Designing a minibinder against RecX

The target was the regulatory protein RecX from Formimonas warabiya.

Target sequence: MMNDPLKQKNALTYALKLLNLRPRSKEEMKKVLAAHDYPVEEINQVVFSLVQLDYLNDVKFMESWCYYRKQISPRGRWFVKRELHVKGISVQDLEAYFDHFYSLEEEKDCLDRLIHKQATRKMGSGNICAETEKEQHKIFSSLMRKGFDRELIFQALNLLQPK

Starting binder sequence: DIFRELLESESGFSMRFMFGFFIATLEEIESSSDSDDDDDEEDIEEDRRLFSEFLAVLAEVNPELYRAFIELLSS

Backbone model:
Amino acid sequence: MMNDPLKQKNALTYALKLLNLRPRSKEEMKKVLAAHDYPVEEINQVVFSLVQLDYLNDVKFMESWCYYRKQISPRGRWFVKRELHVKGISVQDLEAYFDHFYSLEEEKDCLDRLIHKQATRKMGSGNICAETEKEQHKIFSSLMRKGFDRELIFQALNLLQPK
Amino acid sequence: DIFRELLESESGFSMRFMFGFFIATLEEIESSSDSDDDDDEEDIEEDRRLFSEFLAVLAEVNPELYRAFIELLSS
């Protein structure tokens, strides 16, 4: 069936509007266009064209998302790598680029900032985190859910505990 | 802090992208079936606090971009 030219232009126009807001992975773009009922064949053609024009670039998306997760809304490297995989970043791109965009040293810095922020809130009440096992368990669990390396968490929490 | 540094860069490109990523994160949180967990609720509230801080700085430094993003949130 021949596609309506207006409908095809609408898919590309919509895609460009979304990209003006923020970067997207190729897979995210395909999912968004599918959610707006564009035919798969038109979606694939639009995505292919945007890749050729460098408006879609999974490596650039990965760099931007890692920056966001490192600087704005911190998560551990395991969490971020999983997010990128779910967003359709290939195993090849993750293996080739992820460590450059989010290093182990940067993960430690993110973790230290989060712990200082949480410790400041708790210790501002006059209590040290070490006074309650329940509170330590909540902090440890929260950092594990955010995907930080278990050994880094132990090291950081031990530096905060009296002994 | 980082929010103000991002907003004061010459490239509104980075600021637009960071706010777009905030929106995407909020949408993922709101669609989570596990949002009723007390521990998850604390993490969600922390993210919302960060979004509020960012919005406040955005409104101060770049009101036009703030209004553009508020319109997107409404659509």

Every structure and binding outcome described here was computed rather than measured.

Here's what F17W+F21Q+D47E did to the starting binder: it lowered predicted affinity. In the parent sequence, Phe17 lay against the target's Leu21, Arg22 and Pro23, while Phe21 nestled among target residues including Phe61, Trp65 and Tyr68. Binder Asp47 paired with target Arg75. The variant could not be placed reliably and was dropped. Putting a polar amide into aromatic surroundings was a plausible cause, though the mutations were not separated.

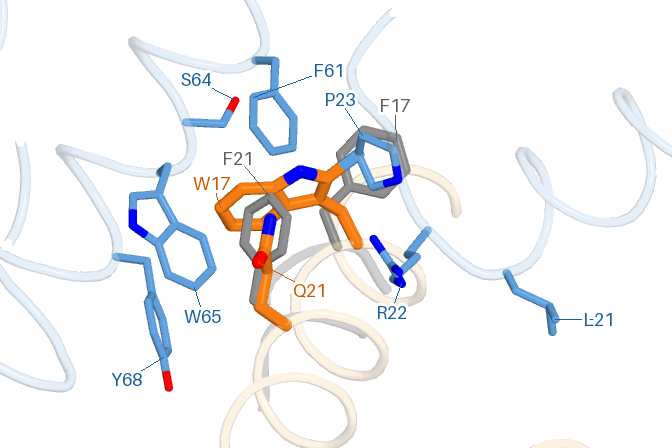
F21Q and F17W near target Leu21, Pro23, Trp65 and Tyr68, with old side chains in gray, new ones in orange and target residues in blue. Throughout, dashed lines are the polar contacts of just the one model drawn; the text goes by what most predictions agree on, which may be fewer bonds.

Following F21V+E46K+F51Y, the binder was predicted to bind far more weakly, with no dependable binding mode. Valine probably could not fill the space of binder Phe21, and lysine reversed the charge that had paired Glu46 with target Lys146. Binder Phe51 had made no consistent contact. The starting design remained the parent sequence.

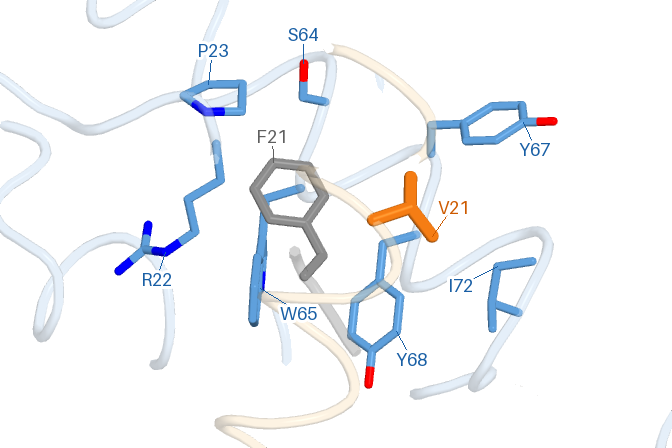
F21V among target Arg22, Pro23, Trp65 and Tyr68.

Basically, S35G pushed predicted binding nowhere, and it was not kept. Neither serine nor glycine in this binder loop engaged the target. Elsewhere, the binder's Ile2, Phe3 and Leu6 let go of target Gln71, Ile72 and Tyr67, respectively, which suggested that those contacts mattered little here.

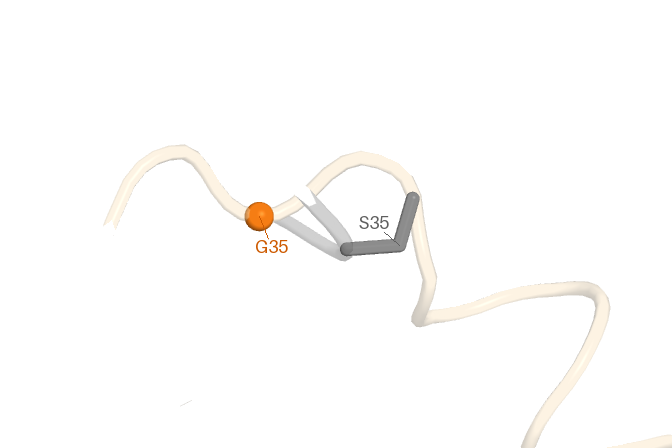
S35G, with the old binder laid onto the new pose and no target residue near enough to draw.

Consider M18I, which greatly improved predicted binding. On the binder's second helix, methionine had reached across target Tyr67, Tyr68 and Ile72. Isoleucine touched only Ile72, while binder Phe19 gained contact with target Leu21, and binder Asp43 lost its salt bridge to target Lys146. A shorter, less flexible side chain may have let the helix seat better, even while touching less itself. This variant became the parent sequence.

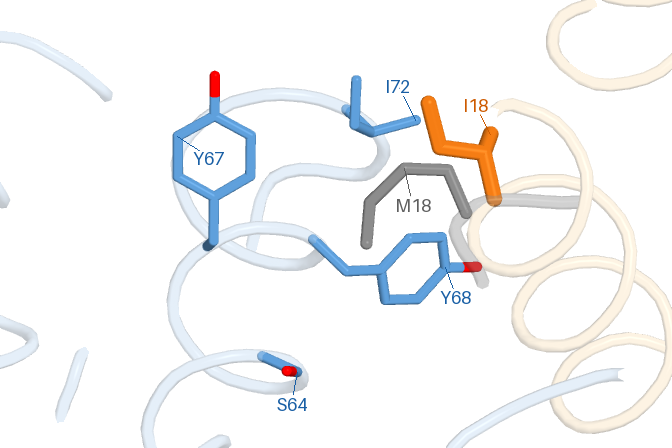
M18I beside target Ser64, Tyr67, Tyr68 and Ile72.

When the binder carried G20D, its predicted affinity fell sharply, so glycine stayed. Gly20, in the second helix, had only grazed target Leu21 and Arg22. Aspartate pressed against that arginine without forming a salt bridge, and the binder shifted, its Ile18 leaving target Ile72 and its Phe19 leaving target Leu21. An acid beside an arginine can be favorable, but there was apparently too little room for it.

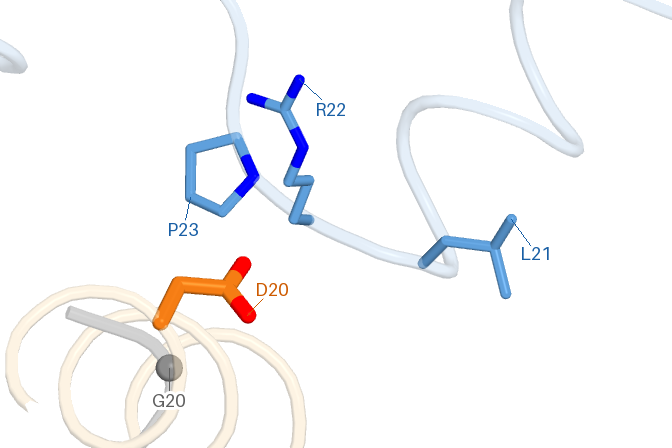
G20D beside target Leu21, Arg22 and Pro23.

With F13R+E28R, the computed affinity fell, and the variant was set aside. Binder Phe13 had rested on target Ser64 and Tyr67, whereas arginine merely brushed target Asn20. Further along the second helix, Arg28 gave up the salt bridge to target Lys87 and found no partner in nearby target Glu83. Either loss could have contributed.

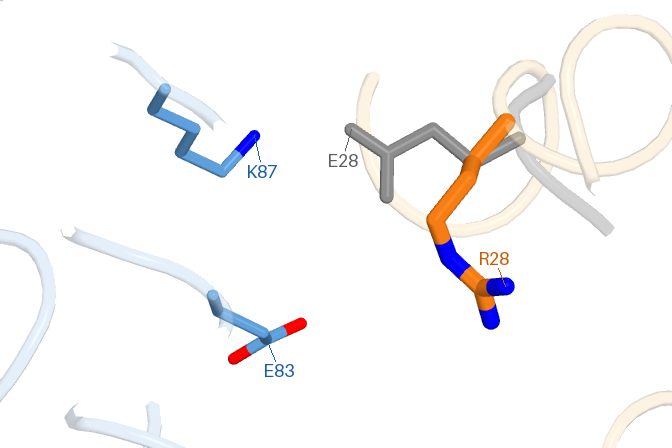
E28R near target Glu83 and Lys87.

Here's what F3M+L6Y+E53T did: it lowered predicted affinity steeply and left the binder's placement uncertain. Near the binder's N terminus, Phe3 had leaned on target Ile72, and Leu6 had skimmed target Tyr67 and Ile72. In the third helix, Glu53 had paired with target Lys117. Crowding by the larger tyrosine or loss of that charge pair might explain the result. None of these mutations was kept.

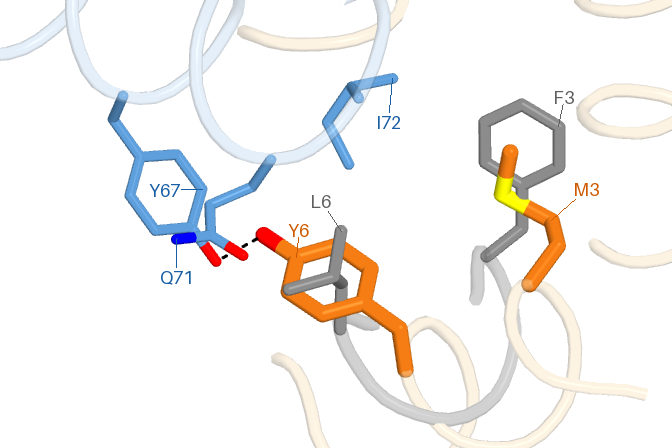
L6Y and F3M near target Tyr67, Gln71 and Ile72.

Following L50S+E53L, the modelled binder held the target much more weakly, and the parent sequence stood. Binder Leu50 had sat against target Ser73, but the small, polar serine only grazed target Lys117. Leucine at binder position 53 could not replace the salt bridge to that lysine. The third helix thus lost both packing and charge pairing, probably to its cost.

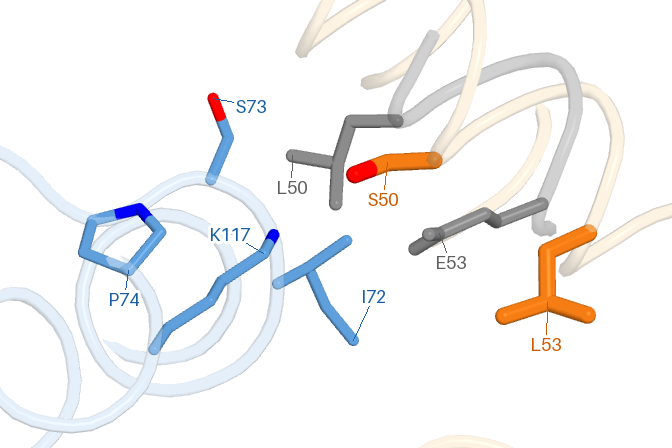
L50S and E53L near target Ile72, Ser73, Pro74 and Lys117.

Basically, E46A+L50I pushed predicted binding far downward, and it was discarded. Alanine removed the binder's acidic partner for target Lys146, and isoleucine changed the shape of the side chain facing target Ser73. Isoleucine branches closer to the backbone than leucine, so it may have fitted differently, but no trustworthy complex emerged to show this.

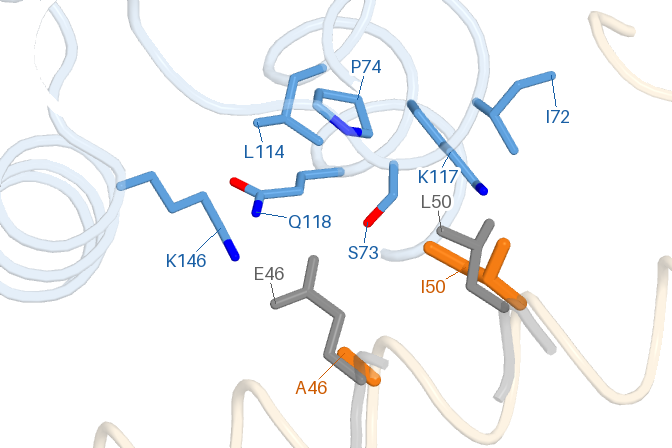
L50I and E46A laid onto the earlier design's pose, near target Ser73, Lys117 and Lys146.

Consider F17T+T25V, which improved predicted binding. Binder Thr17 kept the contact with target Pro23 but gave up those that phenylalanine had made with Leu21 and Arg22. At binder position 25, a hydrogen bond to target Tyr68 gave way to valine packing against Trp65 and Tyr68. Those rings may have preferred a methyl group to a hydroxyl, though neither mutation was tested alone. Both entered the parent sequence.

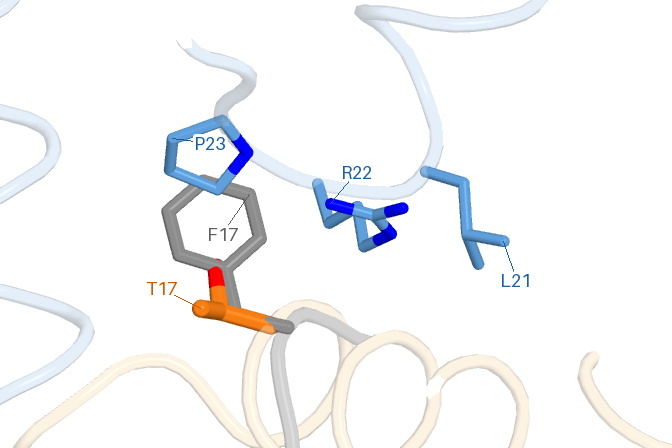
F17T beside target Leu21, Arg22 and Pro23.

When the binder carried L6I, its expected affinity held steady. In the first helix, leucine and isoleucine alike made only glancing contact with target Tyr67 and Ile72, so the change in branching probably had little to act on. Leucine was retained.

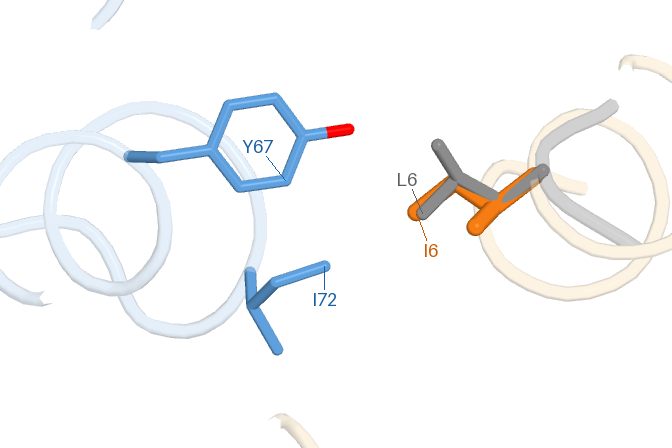
L6I near target Tyr67 and Ile72.

With F19Y+F22L+L50G, predicted affinity fell a long way, and no reliable arrangement of the complex was found. Binder Phe19 had covered target Leu21, binder Phe22 had met target Tyr68 and Ile72, and binder Leu50 had met target Ser73. An added hydroxyl, a lost ring and a helix-weakening glycine could each have disturbed this packing. The parent sequence was unchanged.

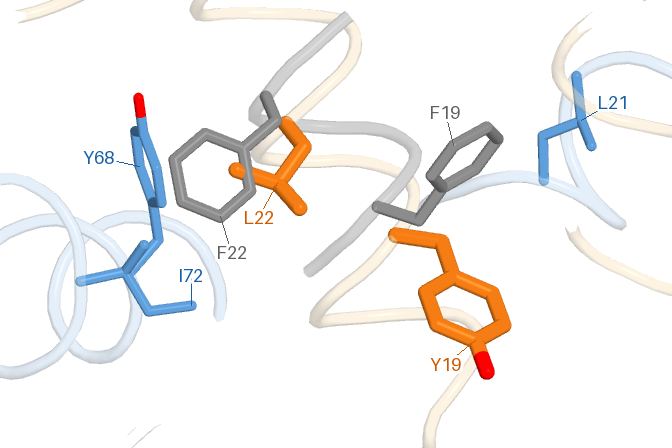
F22L and F19Y near target Leu21, Tyr68 and Ile72.

Here's what F3P+F13E+D47E did: it raised predicted affinity. Binder Glu47 kept the salt bridge to target Arg75 and added hydrogen bonds to target Tyr68 and Ser73, plausibly through its longer reach. Binder Pro3 and Glu13 largely gave up the packing of the phenylalanines they replaced. Meanwhile, the binder's Leu6, Glu10 and Glu42 gained contacts with target Gln71, Tyr67 and Arg145, respectively. No single mutation could be credited, and all were carried forward.

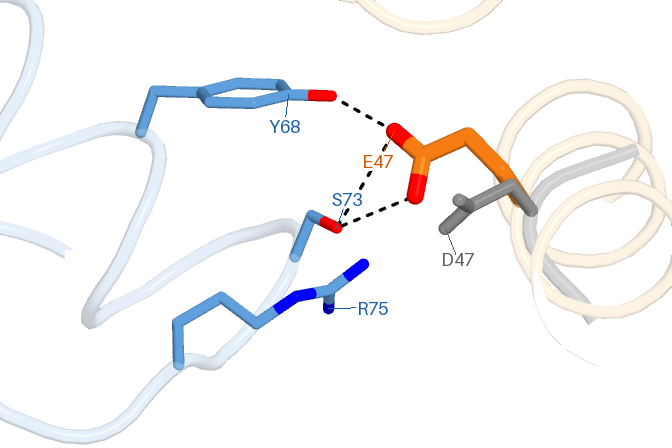
D47E beside target Tyr68, Ser73 and Arg75.

Following A24D+A59R, the binder was predicted to bind about as strongly as before. Binder Ala24 had hardly reached target Arg22, whereas aspartate formed salt bridges with target Arg22 and Lys87. It also sat close to the target's Glu28, and that repulsion, along with the cost of shedding water, may have cancelled the gain. Binder position 59 stayed out of contact, and neither mutation was adopted.

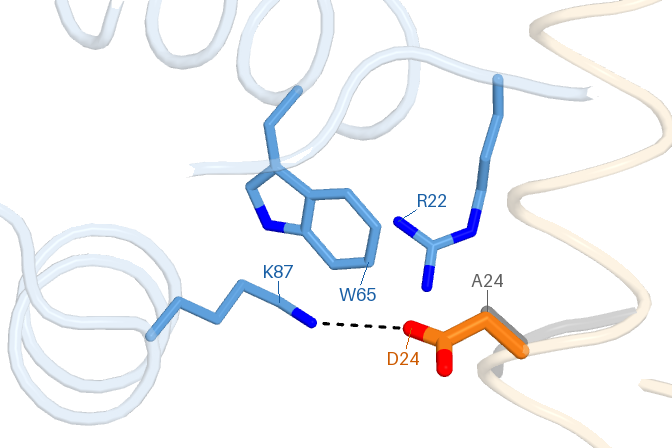
A24D near target Arg22, Trp65 and Lys87.

Basically, S14K+V61I pushed computed binding upward and gave a new parent sequence. Binder Ser14 had no lasting contact, but lysine lay against target Tyr67, as a long, positively charged side chain often does with an aromatic ring. Binder Pro3 also settled onto target Ile72. Position 61, in the binder's third helix, engaged the target neither before nor after, although isoleucine could have helped indirectly.

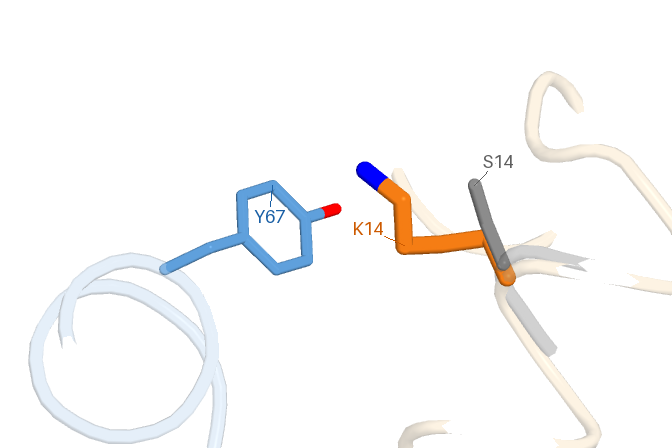
S14K beside target Tyr67.

Consider S33A+R49E, which left predicted binding essentially alone and was not kept. Binder position 33 lay in a loop with no target partner. Replacing binder Arg49 removed a positive charge near target Arg121, but glutamate formed no salt bridge in return. Binder Pro3 also lost target Ile72, and binder Glu28 lost target Lys87, perhaps offsetting any relief.

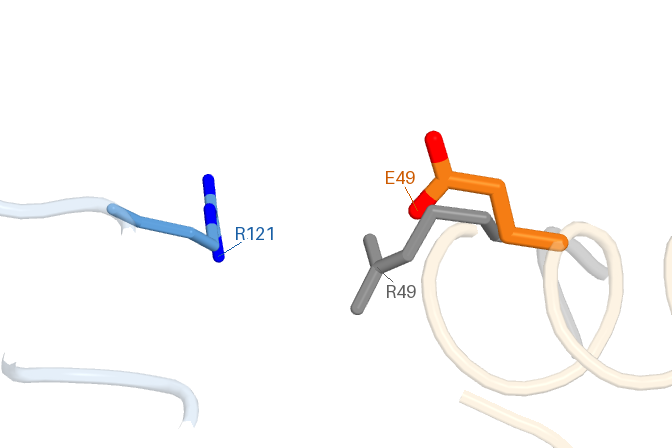
R49E near target Arg121.

When the binder carried I18M+L50M, its predicted affinity dropped heavily, and the variant was rejected. Binder Met18 again spread over target Tyr67, Tyr68 and Ile72, while binder Pro3 lost its contact with Ile72. Binder Met50 still touched target Ser73. The earlier result for M18I alone made the reversal the likelier cause, without clearing L50M.

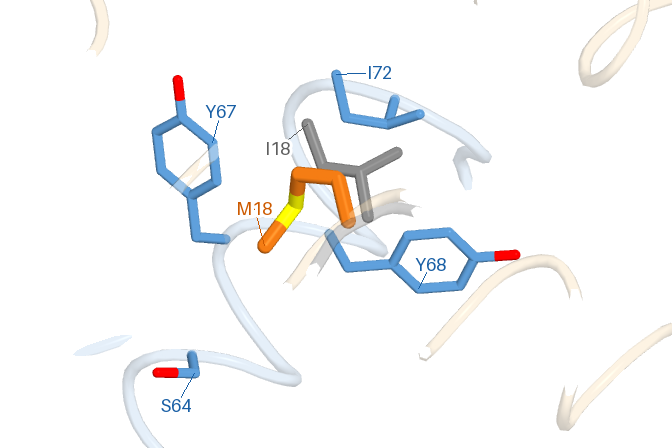
I18M beside target Ser64, Tyr67, Tyr68 and Ile72.

With A24D+L58A, modelled affinity stayed about where it was, and the parent sequence stood. Binder Asp24 again bridged to target Arg22 and Lys87 while close to the target's Glu28. However, the binder's own Glu28 lost Lys87, and its Phe21 lost target Pro23, so the result looked like an exchange of contacts. Binder position 58 made no steady contact in either form.

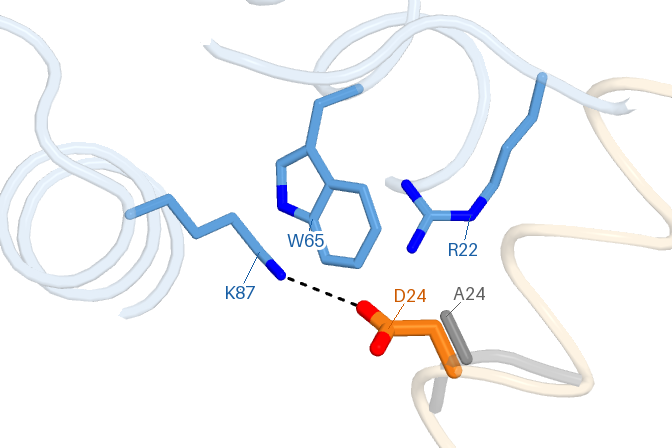
A24D alongside target Arg22, Trp65 and Lys87.

The best design overall carried F3P+F13E+S14K+F17T+M18I+T25V+D47E+V61I. It was predicted to bind far better than the starting design, with a confidently modelled interface.

Final binder sequence: DIPRELLESESGEKMRTIFGFFIAVLEEIESSSDSDDDDDEEDIEEERRLFSEFLAVLAEINPELYRAFIELLSS

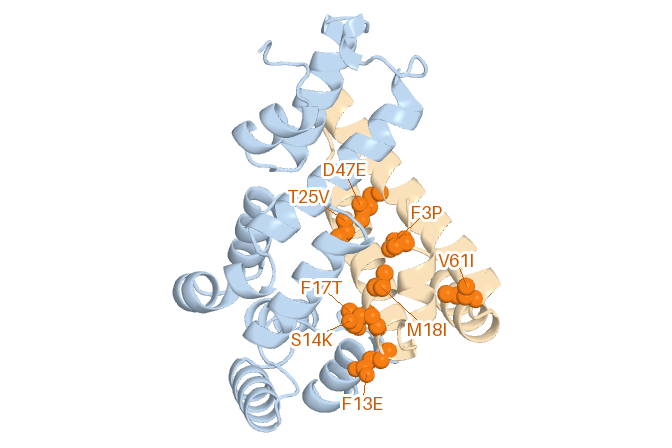
The whole final complex, with the target in pale blue, the binder in pale orange and side chains that differ from the start as orange spheres.

So what did this target want from a binder? The predictions favored a closely fitted, mostly hydrophobic face on the second helix. Binder Phe21 filled the site lined by target Arg22, Pro23, Phe61, Ser64, Trp65 and Tyr68, supported by binder Phe19 on target Leu21 and binder Phe22 on target Tyr68 and Ile72. Around these rings, compact side chains did well. The clearest case was binder Ile18, while Thr17 and Val25 were favored as a pair. Binder Lys14 on target Tyr67 also belonged to an improved variant.

On the third helix, the favored design kept Leu50 against target Ser73 and offered acids to the target's basic residues. Binder Glu47 reached target Arg75, Tyr68 and Ser73, and binder Asp39 and Asp43 paired with target Arg145.

The predictions argued most directly against methionine at binder position 18 and aspartate in place of Gly20. Every variant that replaced the binder's Phe19, Phe21, Phe22, Glu28, Glu46, Leu50 or Glu53 also fared worse, though always with other mutations present. Extra salt bridges from binder position 24 brought no net gain. Overall, the predictions favored side chains that fitted the available space over those that simply touched more of the target.